Editing a minibinder against tubulin-specific chaperone A

The target is tubulin-specific chaperone A from Acytosteliales. Its binding site is a mostly helical surface, where leucine, valine and tyrosine side chains sit among polar and acidic ones. All structures and outcomes described here are computed, and none has been measured.

Target sequence: MVLVSKSSTLASDLNRNLKVKIDSLKRLEKDYKYYQKELEEQKNTVQQFKNDSTKDEYDVKKQVEILDENKTMIIDTVKRLTDSVNILTDFLDDNQDKTESLEQYNEALELVERLYSEYLDGN

Starting binder, 72 residues: SREEVIRKIREYNAIGAEFSKNADPELLERLEAVLEEIDEGVKSQSPELRDYVAQTLRPFLKVARMAVKRAQ

Co-folded model of the target and the binder:
């Protein structure tokens, strides 16, 4: 569909884009926290099975496989979160003179700052 | 050396934590200086460490610049 660009819609487009990016990032953060909690619970479950004389080698192996899947989900979610934080940061930086006036600018800036410091620390 | 780069990264992160409490231009200046040293040191390091600098440390500096500008 060919869109007719109107000058009066630029701020509206930026507001919509910013809101979408914030909402998407918040969902990814929620997913990350969920998978972290699930990972810790599964670590405990594996340990419980290893210490349970009623569980055989196969039972333990199944729980370890679930743990490995949880680890894979964490890795994937961290990659998605990192990408999303960087996309939002670039969006704010690329059009700073226009994005500074947006209602959610301060919310977005605080969000990316916090996530870089809390969840995206590397090695 | 890897140890020196890791020490500089820890310094950067410590300054960043302090910056998050109060967007002080002096802290921004220190972040920029330390990151420049990290950039030089990381050239000879593993791809994983270089990616961490590029994907996390440098983007945080972009945010820090915006935060200082906002506070003025």
């Amino acid at each position: 569909m060919v869109l007719v660009s109107k000058s009066s819609t630029l701020a509206s487009d930026l507001n919509r884009n910013l809101k979408v990016k914030i909402d998407s990032l918040k969902r990814l953060e929620k997913d990350y926290k969920y998978y972290q909690k699930e990972l810790e619970e599964q670590k405990n479950t594996v340990q419980q099975f290893k210490n349970d004389s009623t569980k055989d080698e196969y039972d333990v192996k199944k729980q370890v496989e679930i743990l490995d899947e949880n680890k894979t989900m964490i890795i994937d979610t961290v990659k998605r979160l990192t990408d999303s934080v960087n996309i939002l940061t670039d969006f704010l930086d690329d059009n700073q003179d226009k994005t500074e006036s947006l209602e959610q600018y301060n919310e977005a800036l605080e969000l990316v700052e916090r996530l870089y410091s809390e969840y995206l620390d590397g090695n | 050396s890897r140890e020196e780069v890791i020490r500089k990264i820890r310094e950067y992160n410590a300054i960043g934590a302090e910056f998050s409490k109060n967007a002080d231009p002096e802290l921004l200046e220190r972040l920029e200086a330390v990151l420049e040293e990290i950039d030089e040191g990381v050239k000879s390091q593993s791809p994983e460490l270089r990616d961490y600098v590029a994907q996390t440390l440098r983007p945080f500096l972009k945010v820090a610049r915006m935060a200082v500008k906002r506070a003025q």

The binder initially docks through its third helix. Its Pro59, Phe60 and Val63 gather around target Tyr116, while its Met66 lies against target Leu92, Asp93, Gln96 and Leu109. Binder Lys62 and Lys69 form salt bridges with target Asp90 and Glu100, respectively. Each mutant is built from, and compared with, the best design so far, called the current lead.

Q55K/L57P is predicted to bind better than the start and becomes the current lead. Binder position 55 hydrogen-bonds to target Asn86 through the backbone, so the bond survives the new side chain. Position 57, also in helix 3, has no lasting contact either way, but binder Lys62 gains one with target Asp93. Proline may subtly reshape the helix, though neither edit is tested alone.

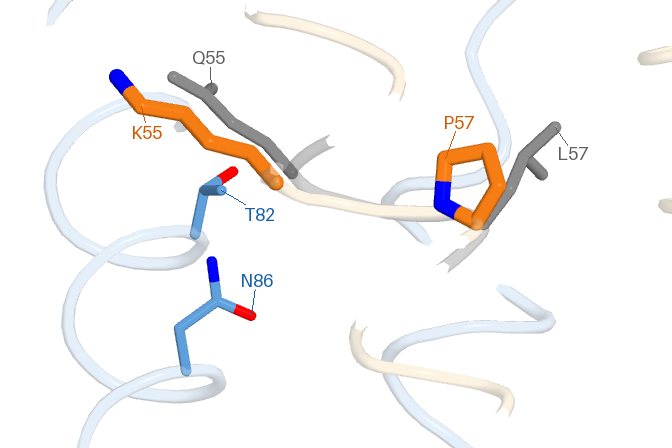
Q55K/L57P near target Thr82 and Asn86, with old side chains in gray, new ones in orange and target residues in blue. The close-ups each come from a single predicted structure, whose polar contacts are dashed; the discussion ignores those that don't recur across predictions.

F60I/V63S is predicted to be very damaging. In the current lead, Phe60 rests against target Tyr116, and Val63 fits among target Thr89, Val112, Glu113 and Tyr116. The mutant cannot be placed reliably on the target. Losing an aromatic ring and introducing a small polar serine probably strips too much nonpolar surface from the middle of the interface.

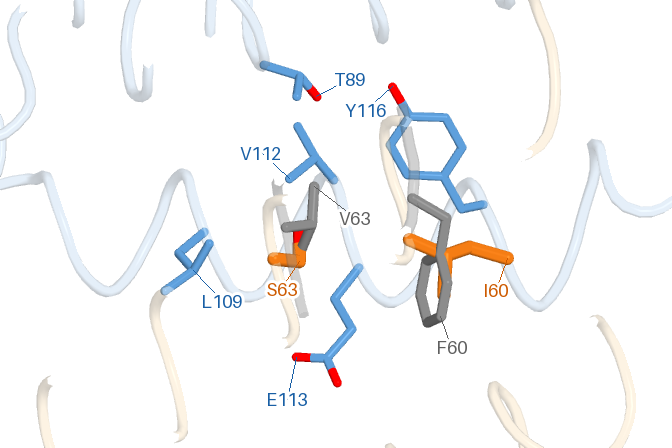
F60I/V63S laid onto the earlier pose, with target Thr89, Val112, Glu113 and Tyr116.

K55D/R70V comes out far behind in the prediction. Binder Arg70, which in the current lead leans on target Leu109 and pairs with Glu110, becomes a short, uncharged valine, and position 55 turns negative. No convincing complex emerges. Both edits remove positive charge, which plausibly suits this acidic surface poorly.

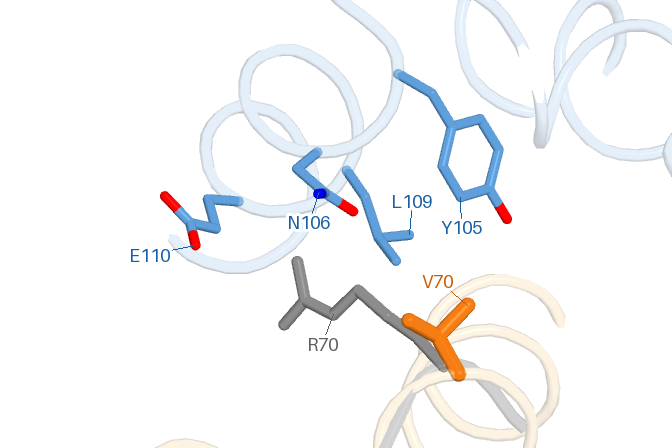
R70V laid onto the earlier pose, with target Tyr105, Asn106, Leu109 and Glu110.

N13Y/Y52W/K55L is predicted to bind much more weakly. In binder helix 1, Tyr13 presses against target Asp121, which asparagine only grazes. In helix 3, Trp52 meets target Gly122 where tyrosine meets Asn123, and Leu55 keeps the backbone bond to target Asn86. These contacts do not explain so large a setback.

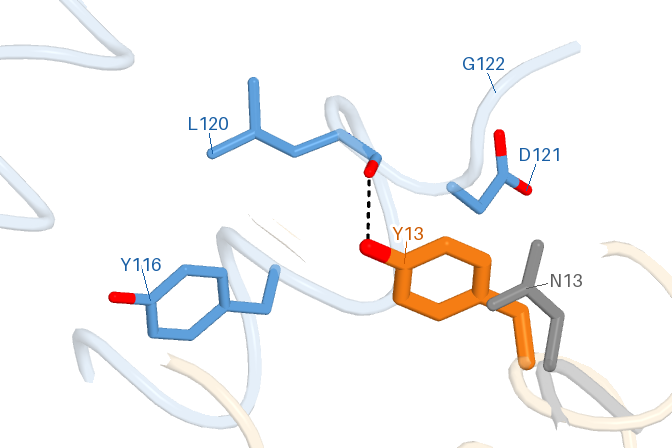
N13Y beside target Tyr116, Leu120, Asp121 and Gly122.

With K55T/K62Y, the design is predicted to bind far worse. Binder Lys62 normally lies along target Thr89 and Asp93 and offers its charged tip to Asp90. Tyrosine cannot make that salt bridge, which may be why the mutant finds no dependable position, although the threonine at 55 could contribute.

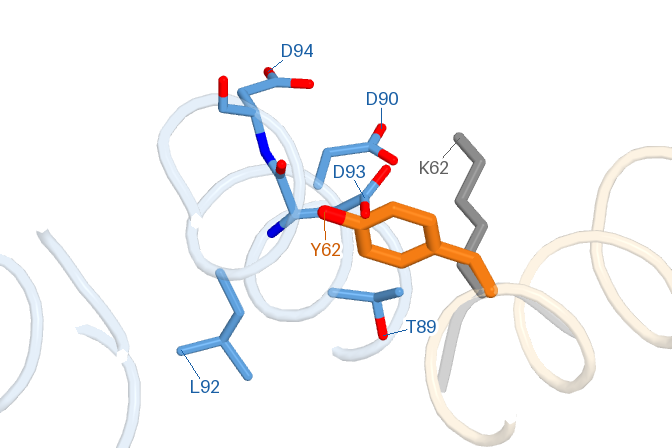
K62Y laid onto the earlier pose, with target Thr89, Asp90 and Asp93.

S20K/M66K is predicted to be severely damaging. Binder Ser20, in helix 1, only skims target Glu113 and Ser117, whereas Met66 is closely engaged with a patch that includes target Leu92 and Leu109. The mutant's placement is uncertain, but a charge among those leucines seems the likelier problem. Even an acidic target has places that may not welcome lysine.

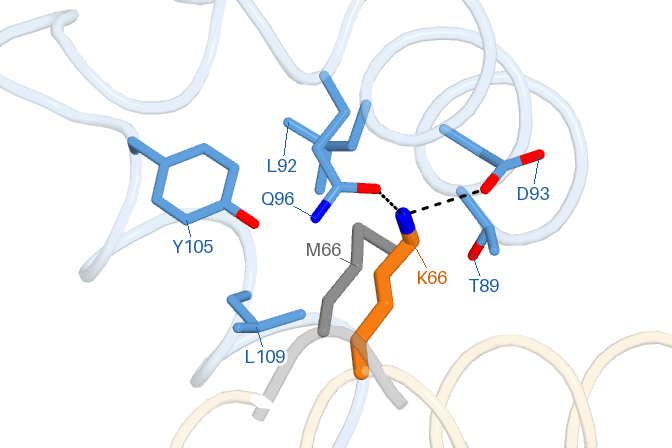
M66K among target Leu92, Asp93, Gln96 and Leu109.

K62Y/V63Y/A67I is predicted to bind much worse, and its docking is unresolved. The edits remove the binder's partner for target Asp90, put a large ring in the snug place held by Val63, and enlarge Ala67, which lightly contacts target Leu109 and Glu113. Crowding and lost charge pairing are both reasonable suspects.

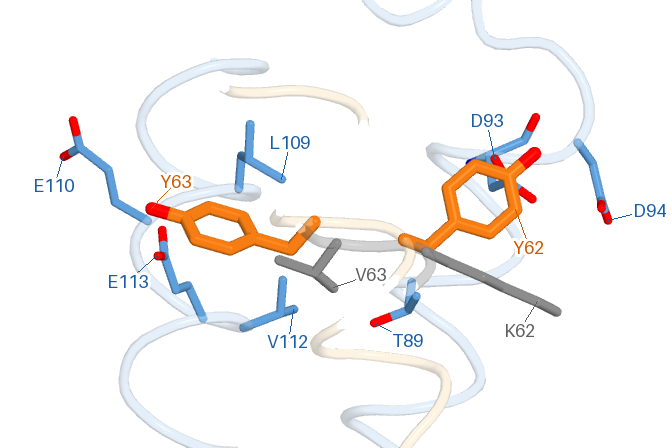
K62Y/V63Y laid onto the earlier pose, with target Thr89, Asp93, Val112 and Glu113.

K55N/T56V is predicted to be tolerated, finishing about level with the current lead, which stays. Binder Asn55 keeps the backbone bond to target Asn86 and adds further hydrogen bonding to it. Meanwhile, binder Val56 only brushes target Tyr116 and Leu120, where threonine sits against Leu120. A small gain and a small loss may cancel.

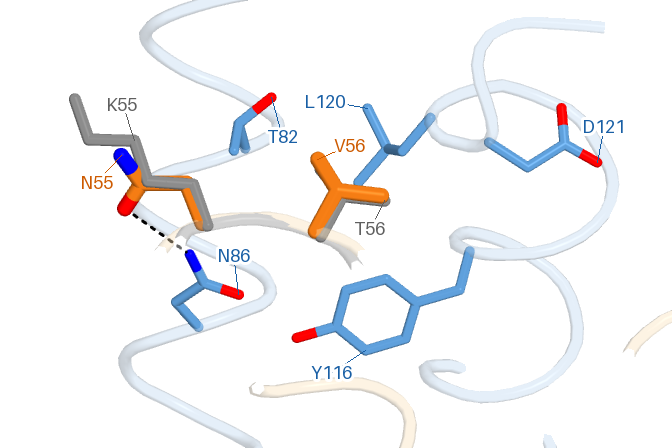
K55N/T56V with target Asn86, Tyr116 and Leu120.

A67N/R70Q comes out a long way behind in the prediction. Binder Asn67 gains a hydrogen bond to target Glu113, and binder Phe19 settles against the same glutamate. Gln70 lies on target Tyr105 and Leu109 but lacks arginine's salt bridge to Glu110. The binder also loses Lys69's bridge to target Glu100 and Pro59's contact with target Asn86. The new neutral contacts apparently cannot cover these losses.

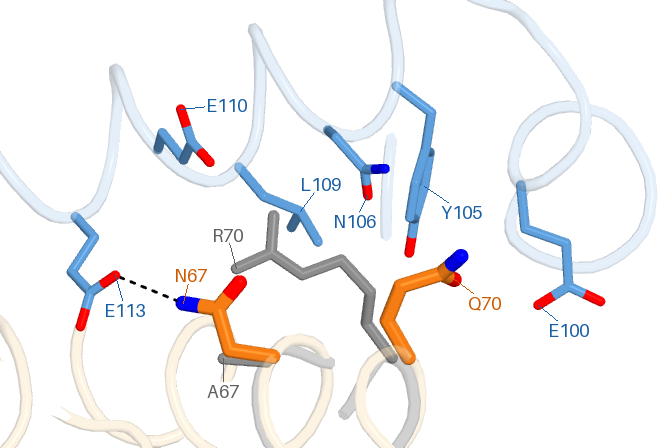
A67N/R70Q with target Tyr105, Leu109, Glu110 and Glu113.

K62T/M66I/K69E is predicted to bind far more weakly, with no trustworthy bound arrangement. The binder gives up the lysines that pair with target Asp90 and Glu100, and its new Glu69 could repel the latter. The edit at 66 preserves nonpolar character beside target Leu92 and Leu109, and its effect cannot be separated from the charge changes.

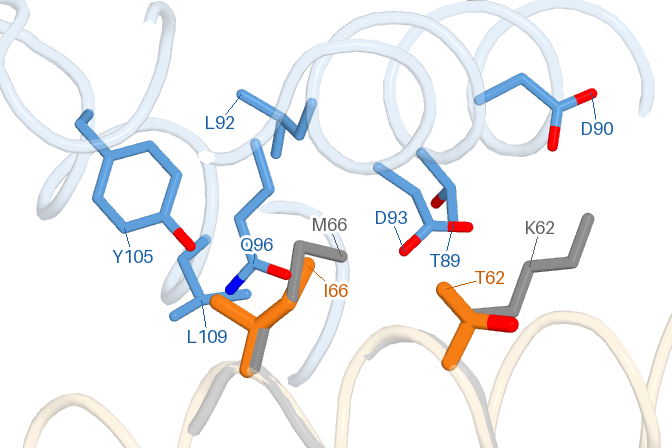
K62T/M66I laid onto the earlier pose, with target Asp90, Leu92, Asp93 and Leu109.

P59R/V63I/R70N is predicted to be highly damaging. A long arginine replaces the compact binder proline that touches target Asn86 and Tyr116, position 63 grows by a carbon, and position 70 loses the charge that pairs with target Glu110. The complex is too uncertain to show which matters most, though a poorer fit at the center is plausible.

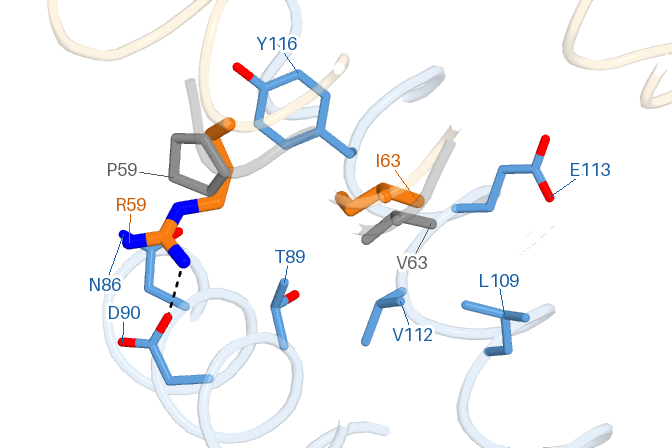
P59R/V63I with target Asn86, Thr89, Val112 and Tyr116.

E37V/K55N is predicted to bind worse. Binder position 37, in helix 2, has no persistent target contact before or after. Asn55 touches target Thr82 and hydrogen-bonds to Asn86, but the backbone bond is gone. Binder Tyr12 picks up target Leu120, while Pro59 and Lys62 let go of target Asn86 and Asp93, respectively. Since K55N is tolerated alongside T56V, the asparagine's effect may depend on its company, or Val37 may act indirectly.

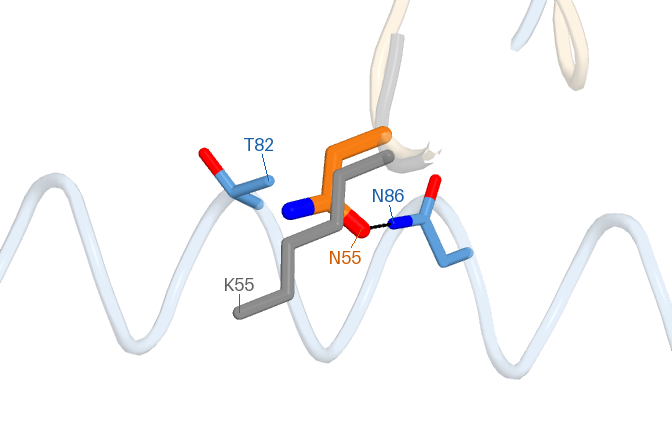
K55N beside target Thr82 and Asn86.

Y52H/K55Q comes out behind in the prediction. The smaller histidine at binder position 52 hardly reaches target Asn123, against which tyrosine rests. Restoring glutamine at 55 preserves the backbone bond to target Asn86 but removes a positive charge. Either change could account for the decline.

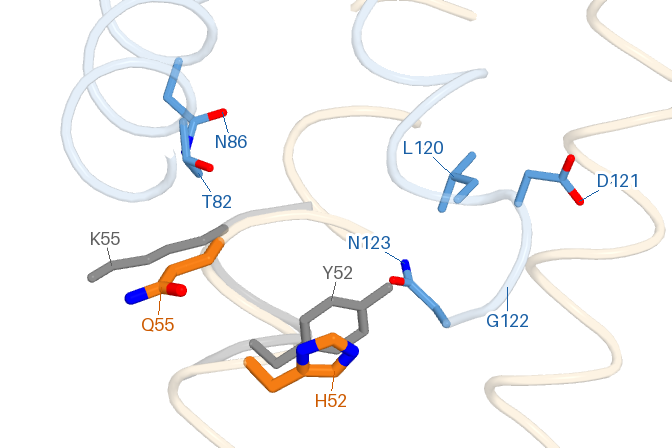
Y52H/K55Q with target Asn86, Leu120, Gly122 and Asn123.

S20R/A67K is predicted to bind more tightly, and both edits join the current lead. Two small binder residues with only glancing contacts become long, positive ones. Arg20 forms a salt bridge with target Glu118 and a hydrogen bond with Ser117, and lies against Glu113 and the like-charged Arg114. Lys67 runs along target Leu109 and bridges to Glu110 and Glu113.

Binder Arg70 leaves target Leu109 and Glu110 for the backbone of Glu100, and binder Tyr52 and Thr56 gain hydrogen bonds to the backbone of target Leu120. Better charge matching is a likely explanation, though the credit cannot be divided between the edits.

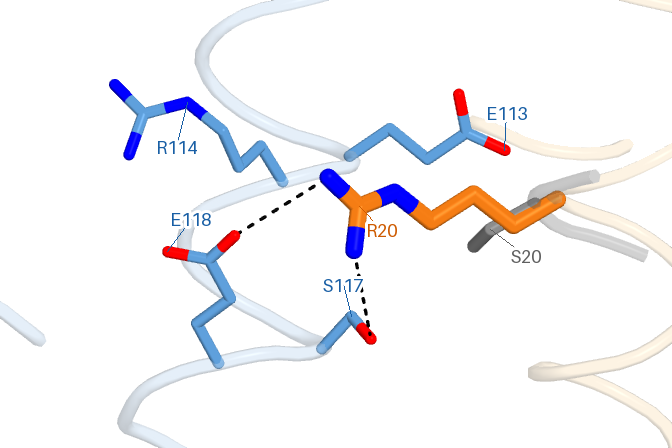
S20R with target Glu113, Arg114, Ser117 and Glu118.

F19M/K62E/K69M is predicted to bind far worse than this new lead and yields no reliable docking. Binder Phe19 has only a faint contact with target Glu113, so suspicion falls on the lysine edits. Glu62 would face target Asp90 with a like charge, and Met69 cannot form a salt bridge with target Glu100.

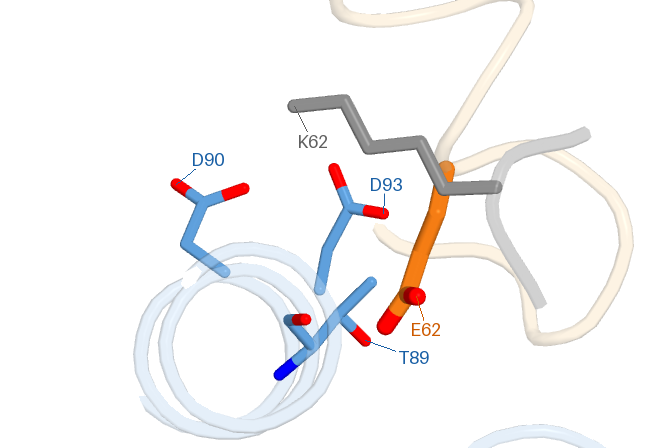
K62E laid onto the earlier pose, with target Thr89, Asp90 and Asp93.

F19L/R20K/M66I is predicted to be advantageous and becomes the current lead. Binder Leu19 makes no consistent target contact. Lys20 keeps only the contact with target Glu113, giving up arginine's polar bonds but also its closeness to target Arg114. Ile66 sits against target Leu92, Gln96 and Leu109, where methionine meets the same leucines and Asp93.

Binder Tyr12 and Asn13 now engage target Tyr116 as Pro59 leaves it, while Lys55 loses its contact with target Thr82 and Thr56 its hydrogen bond to target Leu120. This mixed exchange points to no single cause. It does suggest that the earlier mutants containing Lys20 or Ile66 suffer mainly from their other edits.

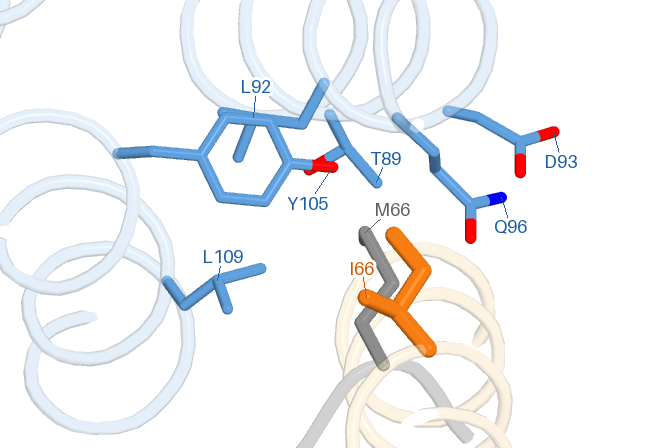
M66I among target Leu92, Asp93, Gln96 and Leu109.

That mutant is the best design overall and is predicted to bind far better than the start, with a confidently modelled interface. It carries F19L/S20K/Q55K/L57P/M66I/A67K.

Final binder: SREEVIRKIREYNAIGAELKKNADPELLERLEAVLEEIDEGVKSQSPELRDYVAKTPRPFLKVARIKVKRAQ

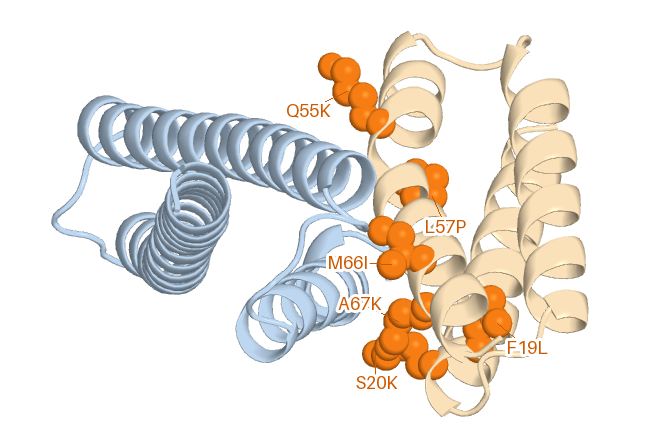
The whole final complex, with the target in pale blue, the binder in pale orange and side chains that differ from the start as orange spheres.

The predictions favor a binder whose third helix presents a closely fitting nonpolar face. In the final design, Pro59 meets target Val85, Asn86 and Thr89, Phe60 meets target Glu113 and Tyr116, and a compact Val63 fits against target Leu109, Val112 and Glu113. Position 66 suits isoleucine or methionine beside target Leu92 and Leu109. Binder Tyr12, Asn13, Thr56 and Pro57 help surround target Tyr116, with Tyr52 hydrogen-bonding to the target backbone nearby.

Around that face, they favor long, positive side chains: lysine at 62 for target Asp90, lysine at 67 for target Glu110 and Glu113, and lysine or arginine at 20. Binder Lys55, Lys69 and Arg70 are also retained, though 55 bonds through the backbone and the contacts of the other two vary between models. Because every mutant combines edits, these preferences are inferences. The changes the predictions most discourage are removing or reversing the positive charge at 62, 69 or 70, placing a charge at 66, and disturbing the size or nonpolar character of 59, 60 and 63.